The starting design is a 64-residue minibinder that lays part of its sheet against a bacterial DUF192 domain-containing protein and runs its tail along the target's surface.

Target: MLPTVKLGDQEVKLEVASSSEEIEHGLMYRTSMPETQGMVFLFHPHRPVAFWMYHTLISLDMLFVRDGKIVKICKQVPPCKSEDTSKCPTYPAESTIDVSEVIEVNGGYCDRHGVKEGDSVQFDFPSK

Starting binder: MRYFVVVWLKDGSVEQVEVDEPKEMEFSDDVLDVVLKNGSVVRIFVDKSKVKMAYVKPEGVYGN

The binder's Trp8 and Val14 lean on a target helix around Glu21. On the binder's last strand, Met53 meets target Met28 and Tyr29, while Tyr55 and Lys57 reach target Glu24 and Trp52. The tail, Gly60 to Asn64, makes backbone hydrogen bonds with the target. All structures and outcomes here are computed, with nothing measured in an assay. Each trial alters the working design, the best one so far.

Is the p.Tyr62Asp version a better binder than the starting design?

Prediction: No, it is far poorer. The binder's Tyr62 nestles among target Ile23, Phe43, Val49 and Phe51 and hydrogen-bonds to target Arg47. With aspartate, the model cannot place the binder reliably. A short, charged side chain probably suits this greasy pocket badly.

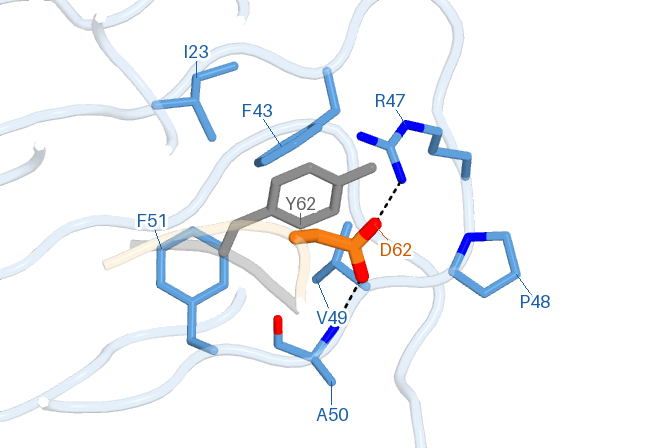
Binder p.Tyr62Asp near target Ile23, Phe43, Arg47 and Phe51, with the old side chain gray, the new one orange and target residues blue. Only one of the repeated predictions is pictured each time, with dashes for its possible hydrogen bonds; the text follows the consensus of the predictions, so the two can differ.

Does p.Asn64Gly cost us anything in binding?

Prediction: No, it gains binding and becomes the working design. The binder's last residue gives up its side-chain contacts with target Leu27, Met53, Tyr54 and Thr56. Glycine keeps the backbone hydrogen bonds to target Leu27 and Trp52 and adds one to Glu104, perhaps because a smaller residue lets the chain end settle more comfortably.

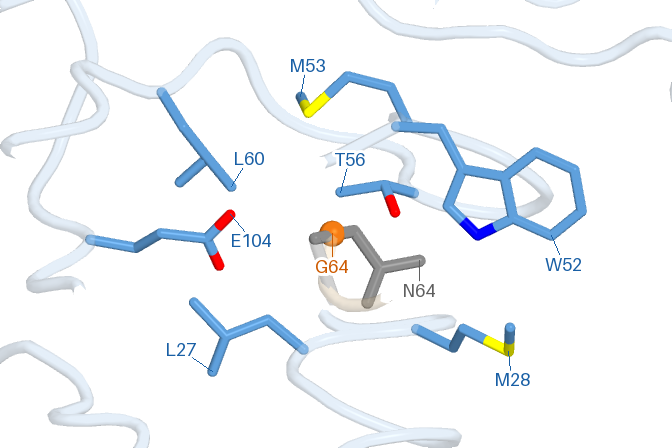
Binder p.Asn64Gly with target Leu27, Trp52, Thr56 and Glu104.

Would p.Trp8Thr + p.Gly63Met be expected to raise or lower binding?

Prediction: Lower it, and sharply. Binder Trp8 covers target Glu21, Glu24 and His25, and binder Gly63 bonds to the backbone of target Ile23. The variant has no trustworthy bound arrangement. Losing the broad ring or crowding the tail could each be responsible.

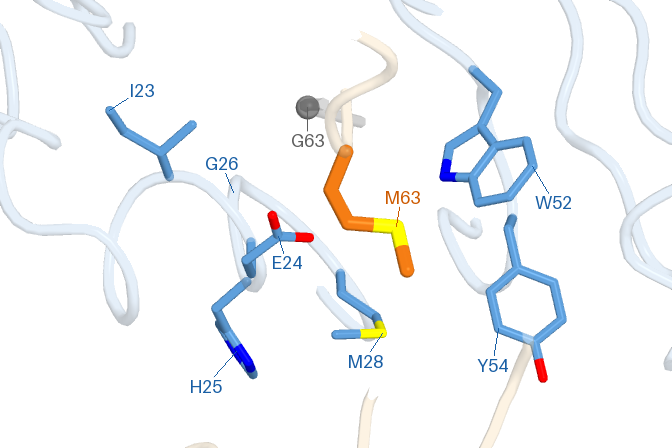
Binder p.Gly63Met with target Ile23, Glu24, Met28 and Trp52.

Say we engineer p.Tyr55His + p.Val56Ala into the binder. Gain, loss, or no real change?

Prediction: Loss. Histidine retains the tyrosine's contacts with target Trp52, Tyr54 and Thr85 but loses Glu24, while alanine keeps the backbone hydrogen bond to target Thr85. Binder Gln16 picks up a bond to target Glu24, but binder Val6 and Trp8 lose some contact with the helix. Histidine's shorter reach may matter, though the substitutions are not tested separately.

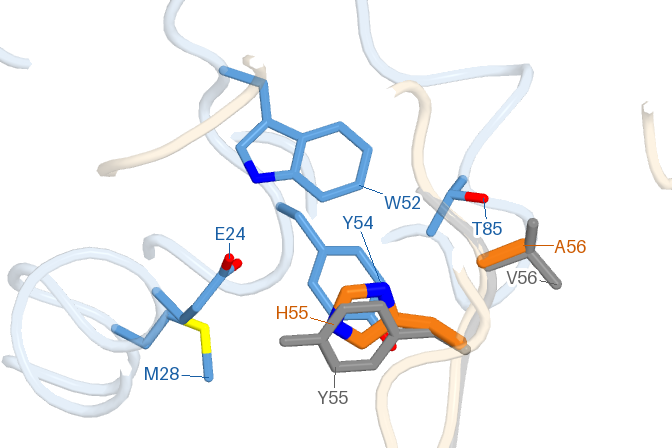
Binder p.Tyr55His + p.Val56Ala with target Glu24, Trp52, Tyr54 and Thr85.

True or false: p.Ala54Asn would outperform the working design.

Prediction: False, the two would tie. Binder Ala54 only grazes target Tyr54, and asparagine makes no lasting contact, so little seems to be at stake.

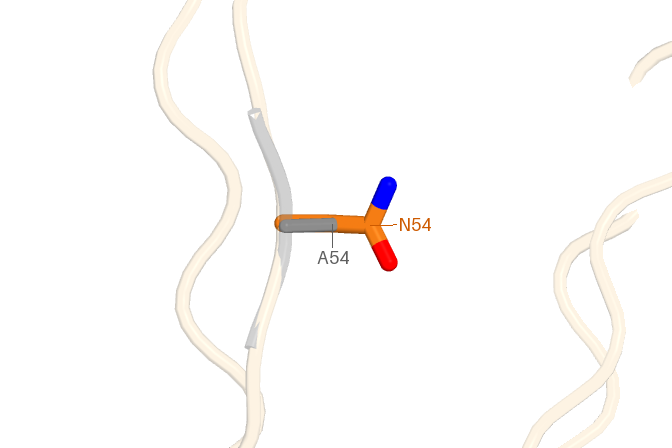
Binder p.Ala54Asn, with no target residue close enough to draw.

Does p.Tyr55Val + p.Gly64Pro make a better binder?

Prediction: No, a much poorer one. Of the tyrosine's partners on the target, valine keeps only Tyr54. Proline, which has no backbone NH, rests against target Leu27, Met28, Met53 and Thr56 but loses the bonds to Trp52 and Glu104. The binder's sheet also sheds helix contacts, despite a new salt bridge from its Lys52 to target Glu21. Either substitution could account for the drop.

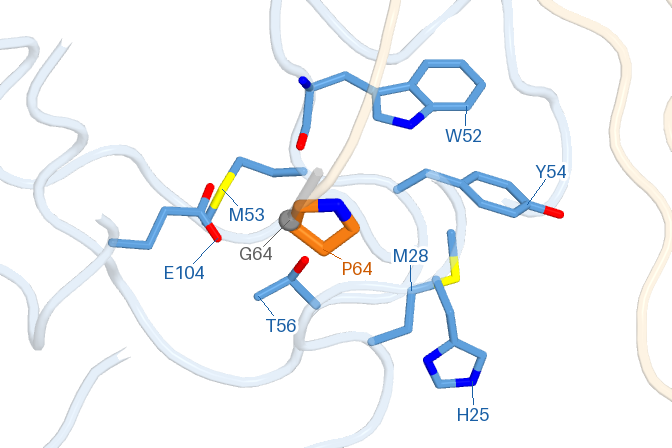
Binder p.Gly64Pro with target Met28, Trp52, Met53 and Glu104.

Is any binding sacrificed with p.Val56Pro?

Prediction: No, binding improves, and this becomes the working design. Valine and proline make the same backbone hydrogen bond to target Thr85, so the contacts do not explain the gain. Proline may stiffen the end of the binder's strand in a useful shape.

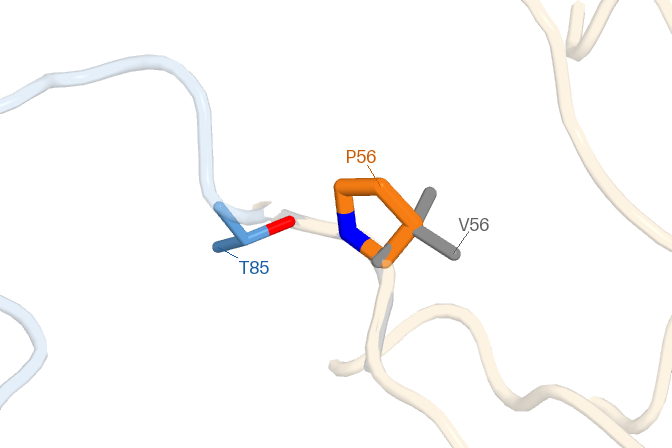
Binder p.Val56Pro beside target Thr85.

Relative to the working design, should p.Tyr62Lys raise or lower binding?

Prediction: Lower it greatly. Lysine still lies among target Ile23, Phe43, Val49 and Phe51 and keeps the backbone bonds to Ala50 and Trp52, but the hydrogen bond to Arg47 is gone. A thin, positively charged chain is probably a poor replacement for a ring in a hydrophobic pocket beside an arginine.

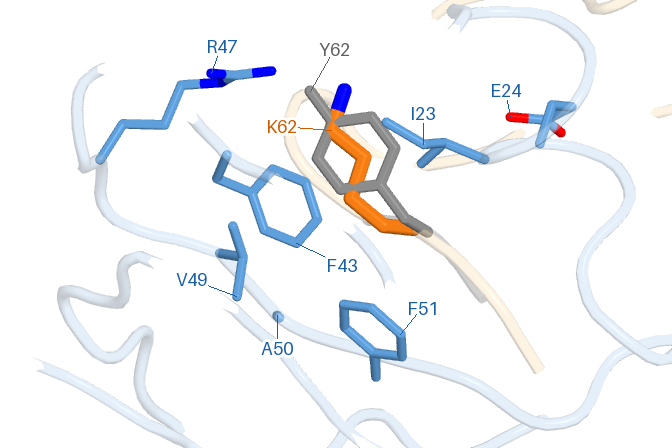
Binder p.Tyr62Lys with target Ile23, Phe43, Arg47 and Phe51.

Suppose we introduce p.Gly60Asp + p.Tyr62Glu. Gain, loss, or no real change?

Prediction: Loss. Binder Asp60 preserves the backbone bond to target Ala50. Binder Glu62 occupies the pocket and forms a salt bridge with target Arg47, but also approaches the like charge of target Glu24. Although this pair cannot isolate it, the result fits a pocket that prefers an uncharged ring to either charge.

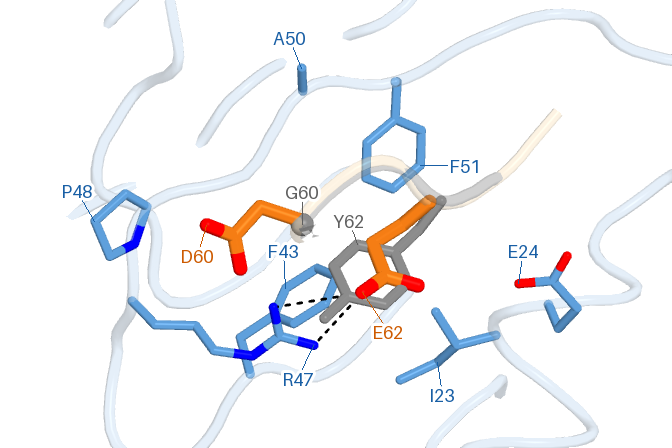
Binder p.Gly60Asp + p.Tyr62Glu with target Glu24, Phe43, Arg47 and Ala50.

True or false: p.Glu15Leu would beat the working design.

Prediction: False, they would be level. Neither side chain engages the target, and a new hydrogen bond from neighboring binder Gln16 to target Ser20 brings no evident benefit.

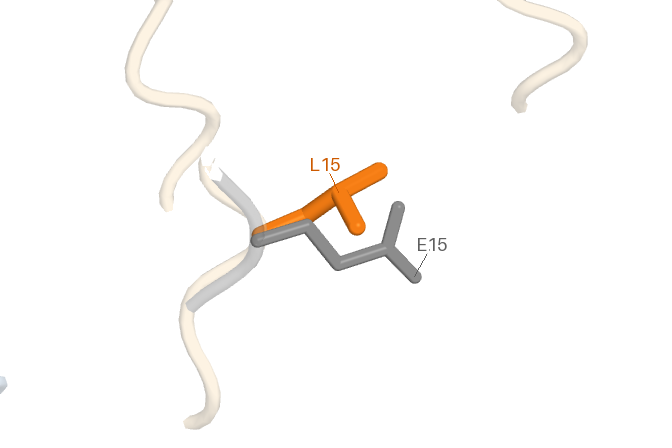
Binder p.Glu15Leu, with no target residue near enough to show.

Is the p.Val14Met + p.Met53Glu version a better binder?

Prediction: Yes, and it is carried forward as the working design. Binder Val14 touches only target Glu21, whereas the longer methionine spreads across Ser20, Glu21 and Glu24. At binder position 53, glutamate trades a nonpolar contact with target Tyr29 for hydrogen bonds to target Tyr29 and His55. Both changes look helpful, but neither can be credited alone.

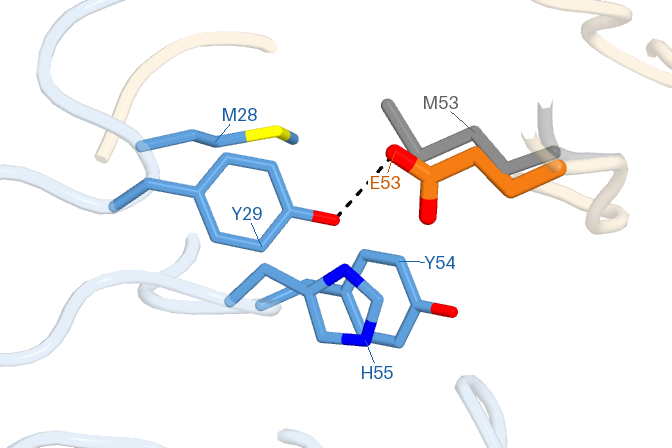
Binder p.Met53Glu with target Met28, Tyr29, Tyr54 and His55.

Does p.Asp47Pro + p.Ala54Phe cost any binding?

Prediction: No cost; binding holds. Neither binder position keeps in touch with the target, before or after, even with a large ring at 54. Binder Tyr55 gains some contact with target Glu24, but the working design stays.

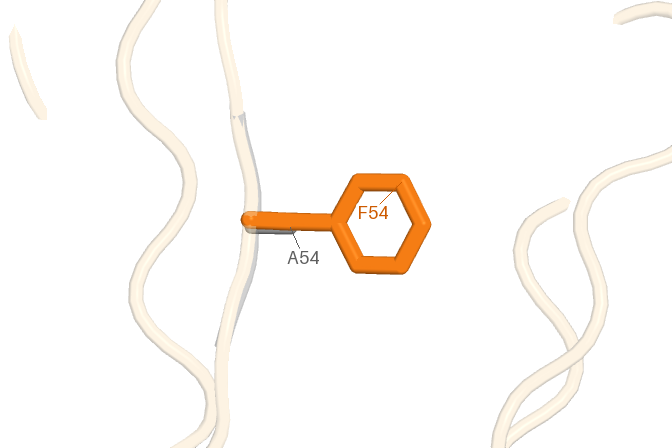
Binder p.Ala54Phe, with no target residue within drawing range.

Would p.Asp11Ser push binding up or down?

Prediction: Most likely neither. This binder loop residue makes no consistent target contact in either form, which probably explains why its charge is dispensable.

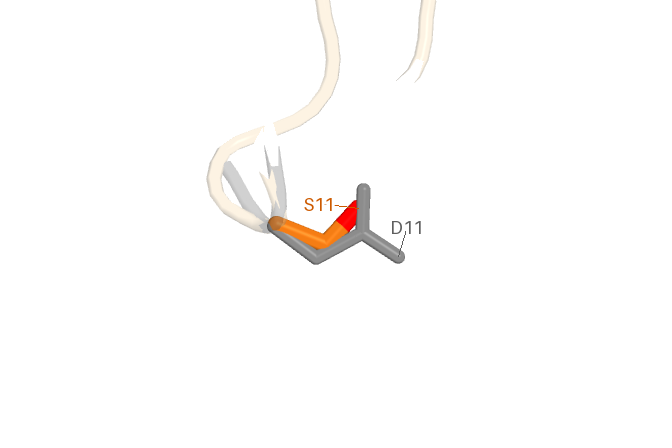
Binder p.Asp11Ser, with no target residue close enough to draw.

Say we build in p.Met14His + p.Gln16Asn. Gain, loss, or no real change?

Prediction: Loss. Histidine keeps only target Glu21, giving up methionine's reach to Ser20 and Glu24. Asparagine, like the glutamine before it, merely brushes the helix. Binder Val6 also loses contact with target Glu24, and binder Tyr55 loses its hydrogen bond there. Thinner coverage of the helix is a plausible cause, with the blame undivided between the substitutions.

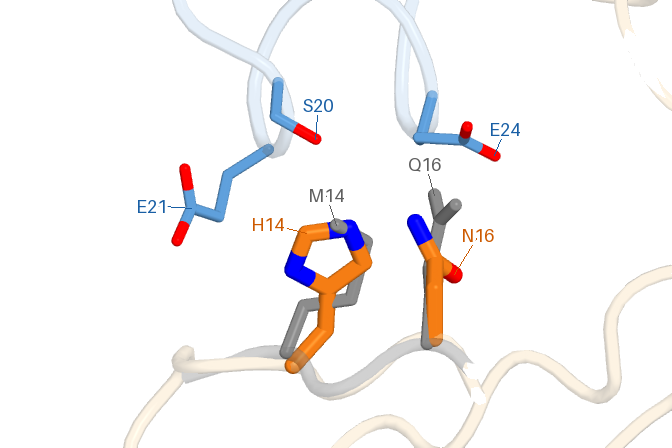
Binder p.Met14His + p.Gln16Asn with target Ser20, Glu21 and Glu24.

True or false: p.Glu26Val would outdo the working design.

Prediction: False, it would be a draw. This position on the binder's third strand lies outside the interface, whether charged or hydrophobic.

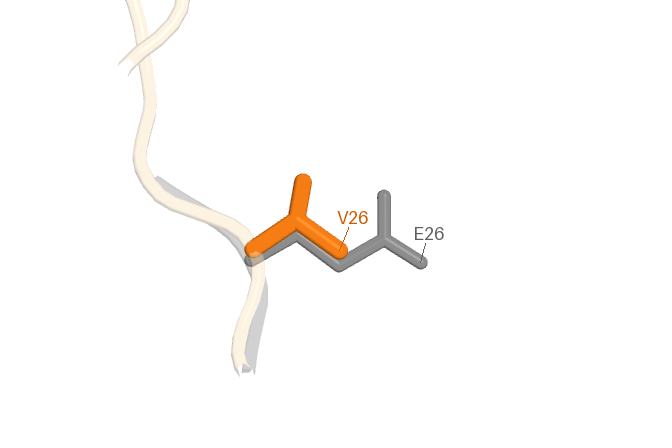
Binder p.Glu26Val, with no target residue near enough to show.

Does p.Lys37Glu give a better binder?

Prediction: No, the two are on par. The substitution reverses a charge in a binder loop, but neither residue has a stable partner on the target.

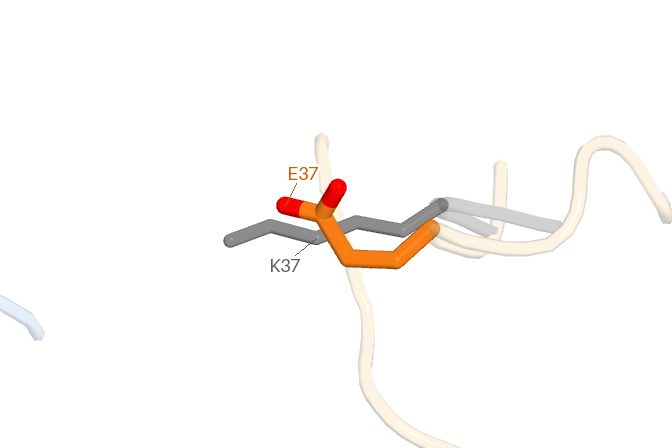
Binder p.Lys37Glu, with no target residue within drawing range.

Do we give up any binding with p.Val35Leu + p.Asp47Pro?

Prediction: No, binding stays about the same. Both binder positions remain clear of the interface. Binder Tyr55 again gains contact with target Glu24, without a noticeable effect.

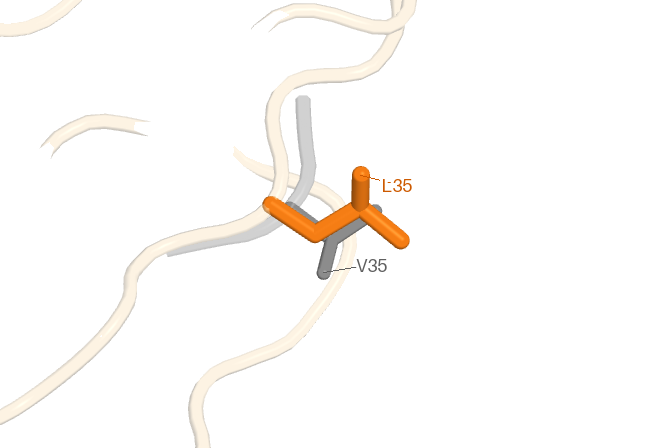
Binder p.Val35Leu, with no target residue close enough to draw.

Would p.Tyr55Asp be expected to strengthen or weaken binding?

Prediction: Weaken it severely. Aspartate touches and hydrogen-bonds to target Tyr54 but abandons the tyrosine's contacts with target Glu24, Trp52 and Thr85. Binder Gln16 and Tyr62 take up contacts with target Glu24, while binder Val6 and Trp8 lose some with the helix. Together with the histidine and valine variants, this suggests that the site needs a ring long enough to span from the target's aromatic residues to its Glu24.

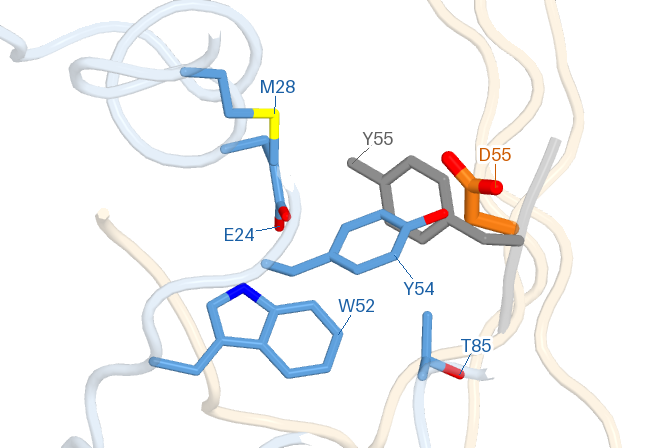
Binder p.Tyr55Asp with target Glu24, Trp52, Tyr54 and Thr85.

The best design overall carries p.Val14Met + p.Met53Glu + p.Val56Pro + p.Asn64Gly. It is predicted to bind far better than the start, and its interface is modelled with confidence.

Final binder: MRYFVVVWLKDGSMEQVEVDEPKEMEFSDDVLDVVLKNGSVVRIFVDKSKVKEAYPKPEGVYGG

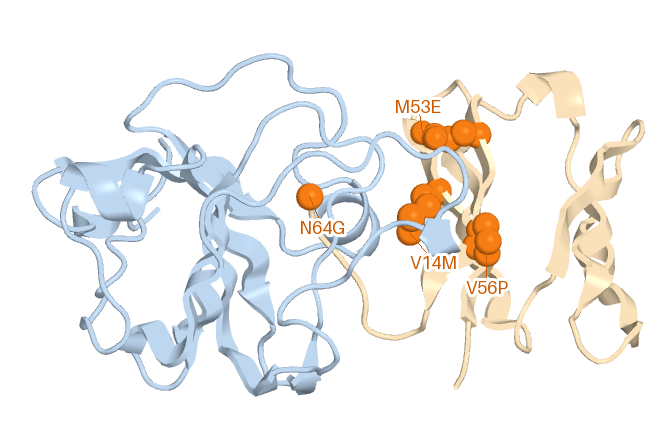
The whole final complex, with the target pale blue, the binder pale orange and side chains that differ from the start as orange spheres.

For this target, the predictions favor tyrosine at two binder positions. Tyr62 fills the pocket of target Ile23, Phe43, Val49 and Phe51 while bonding to Arg47, and Tyr55 links target Trp52 and Tyr54 to Glu24. They also favor a tail that pairs through its backbone and ends in glycine at 64, along with proline at binder position 56, beside target Thr85.

Over the target helix, the favored design offers broad, largely nonpolar cover from Val6, Trp8 and Met14, with its Lys57 forming a salt bridge to target Glu24. Its Glu53 accepts hydrogen bonds from target Tyr29 and His55. The support for Met14 and Glu53, and for keeping Trp8, Gly60 and Gly63, comes from paired substitutions and is less certain.

The predictions argue against charged residues at binder position 62 and shorter side chains at 55, and suggest caution about adding bulk at 63 or 64. The substitutions tried away from the interface, at binder positions 11, 15, 26, 35, 37, 47 and 54, leave predicted binding essentially unchanged.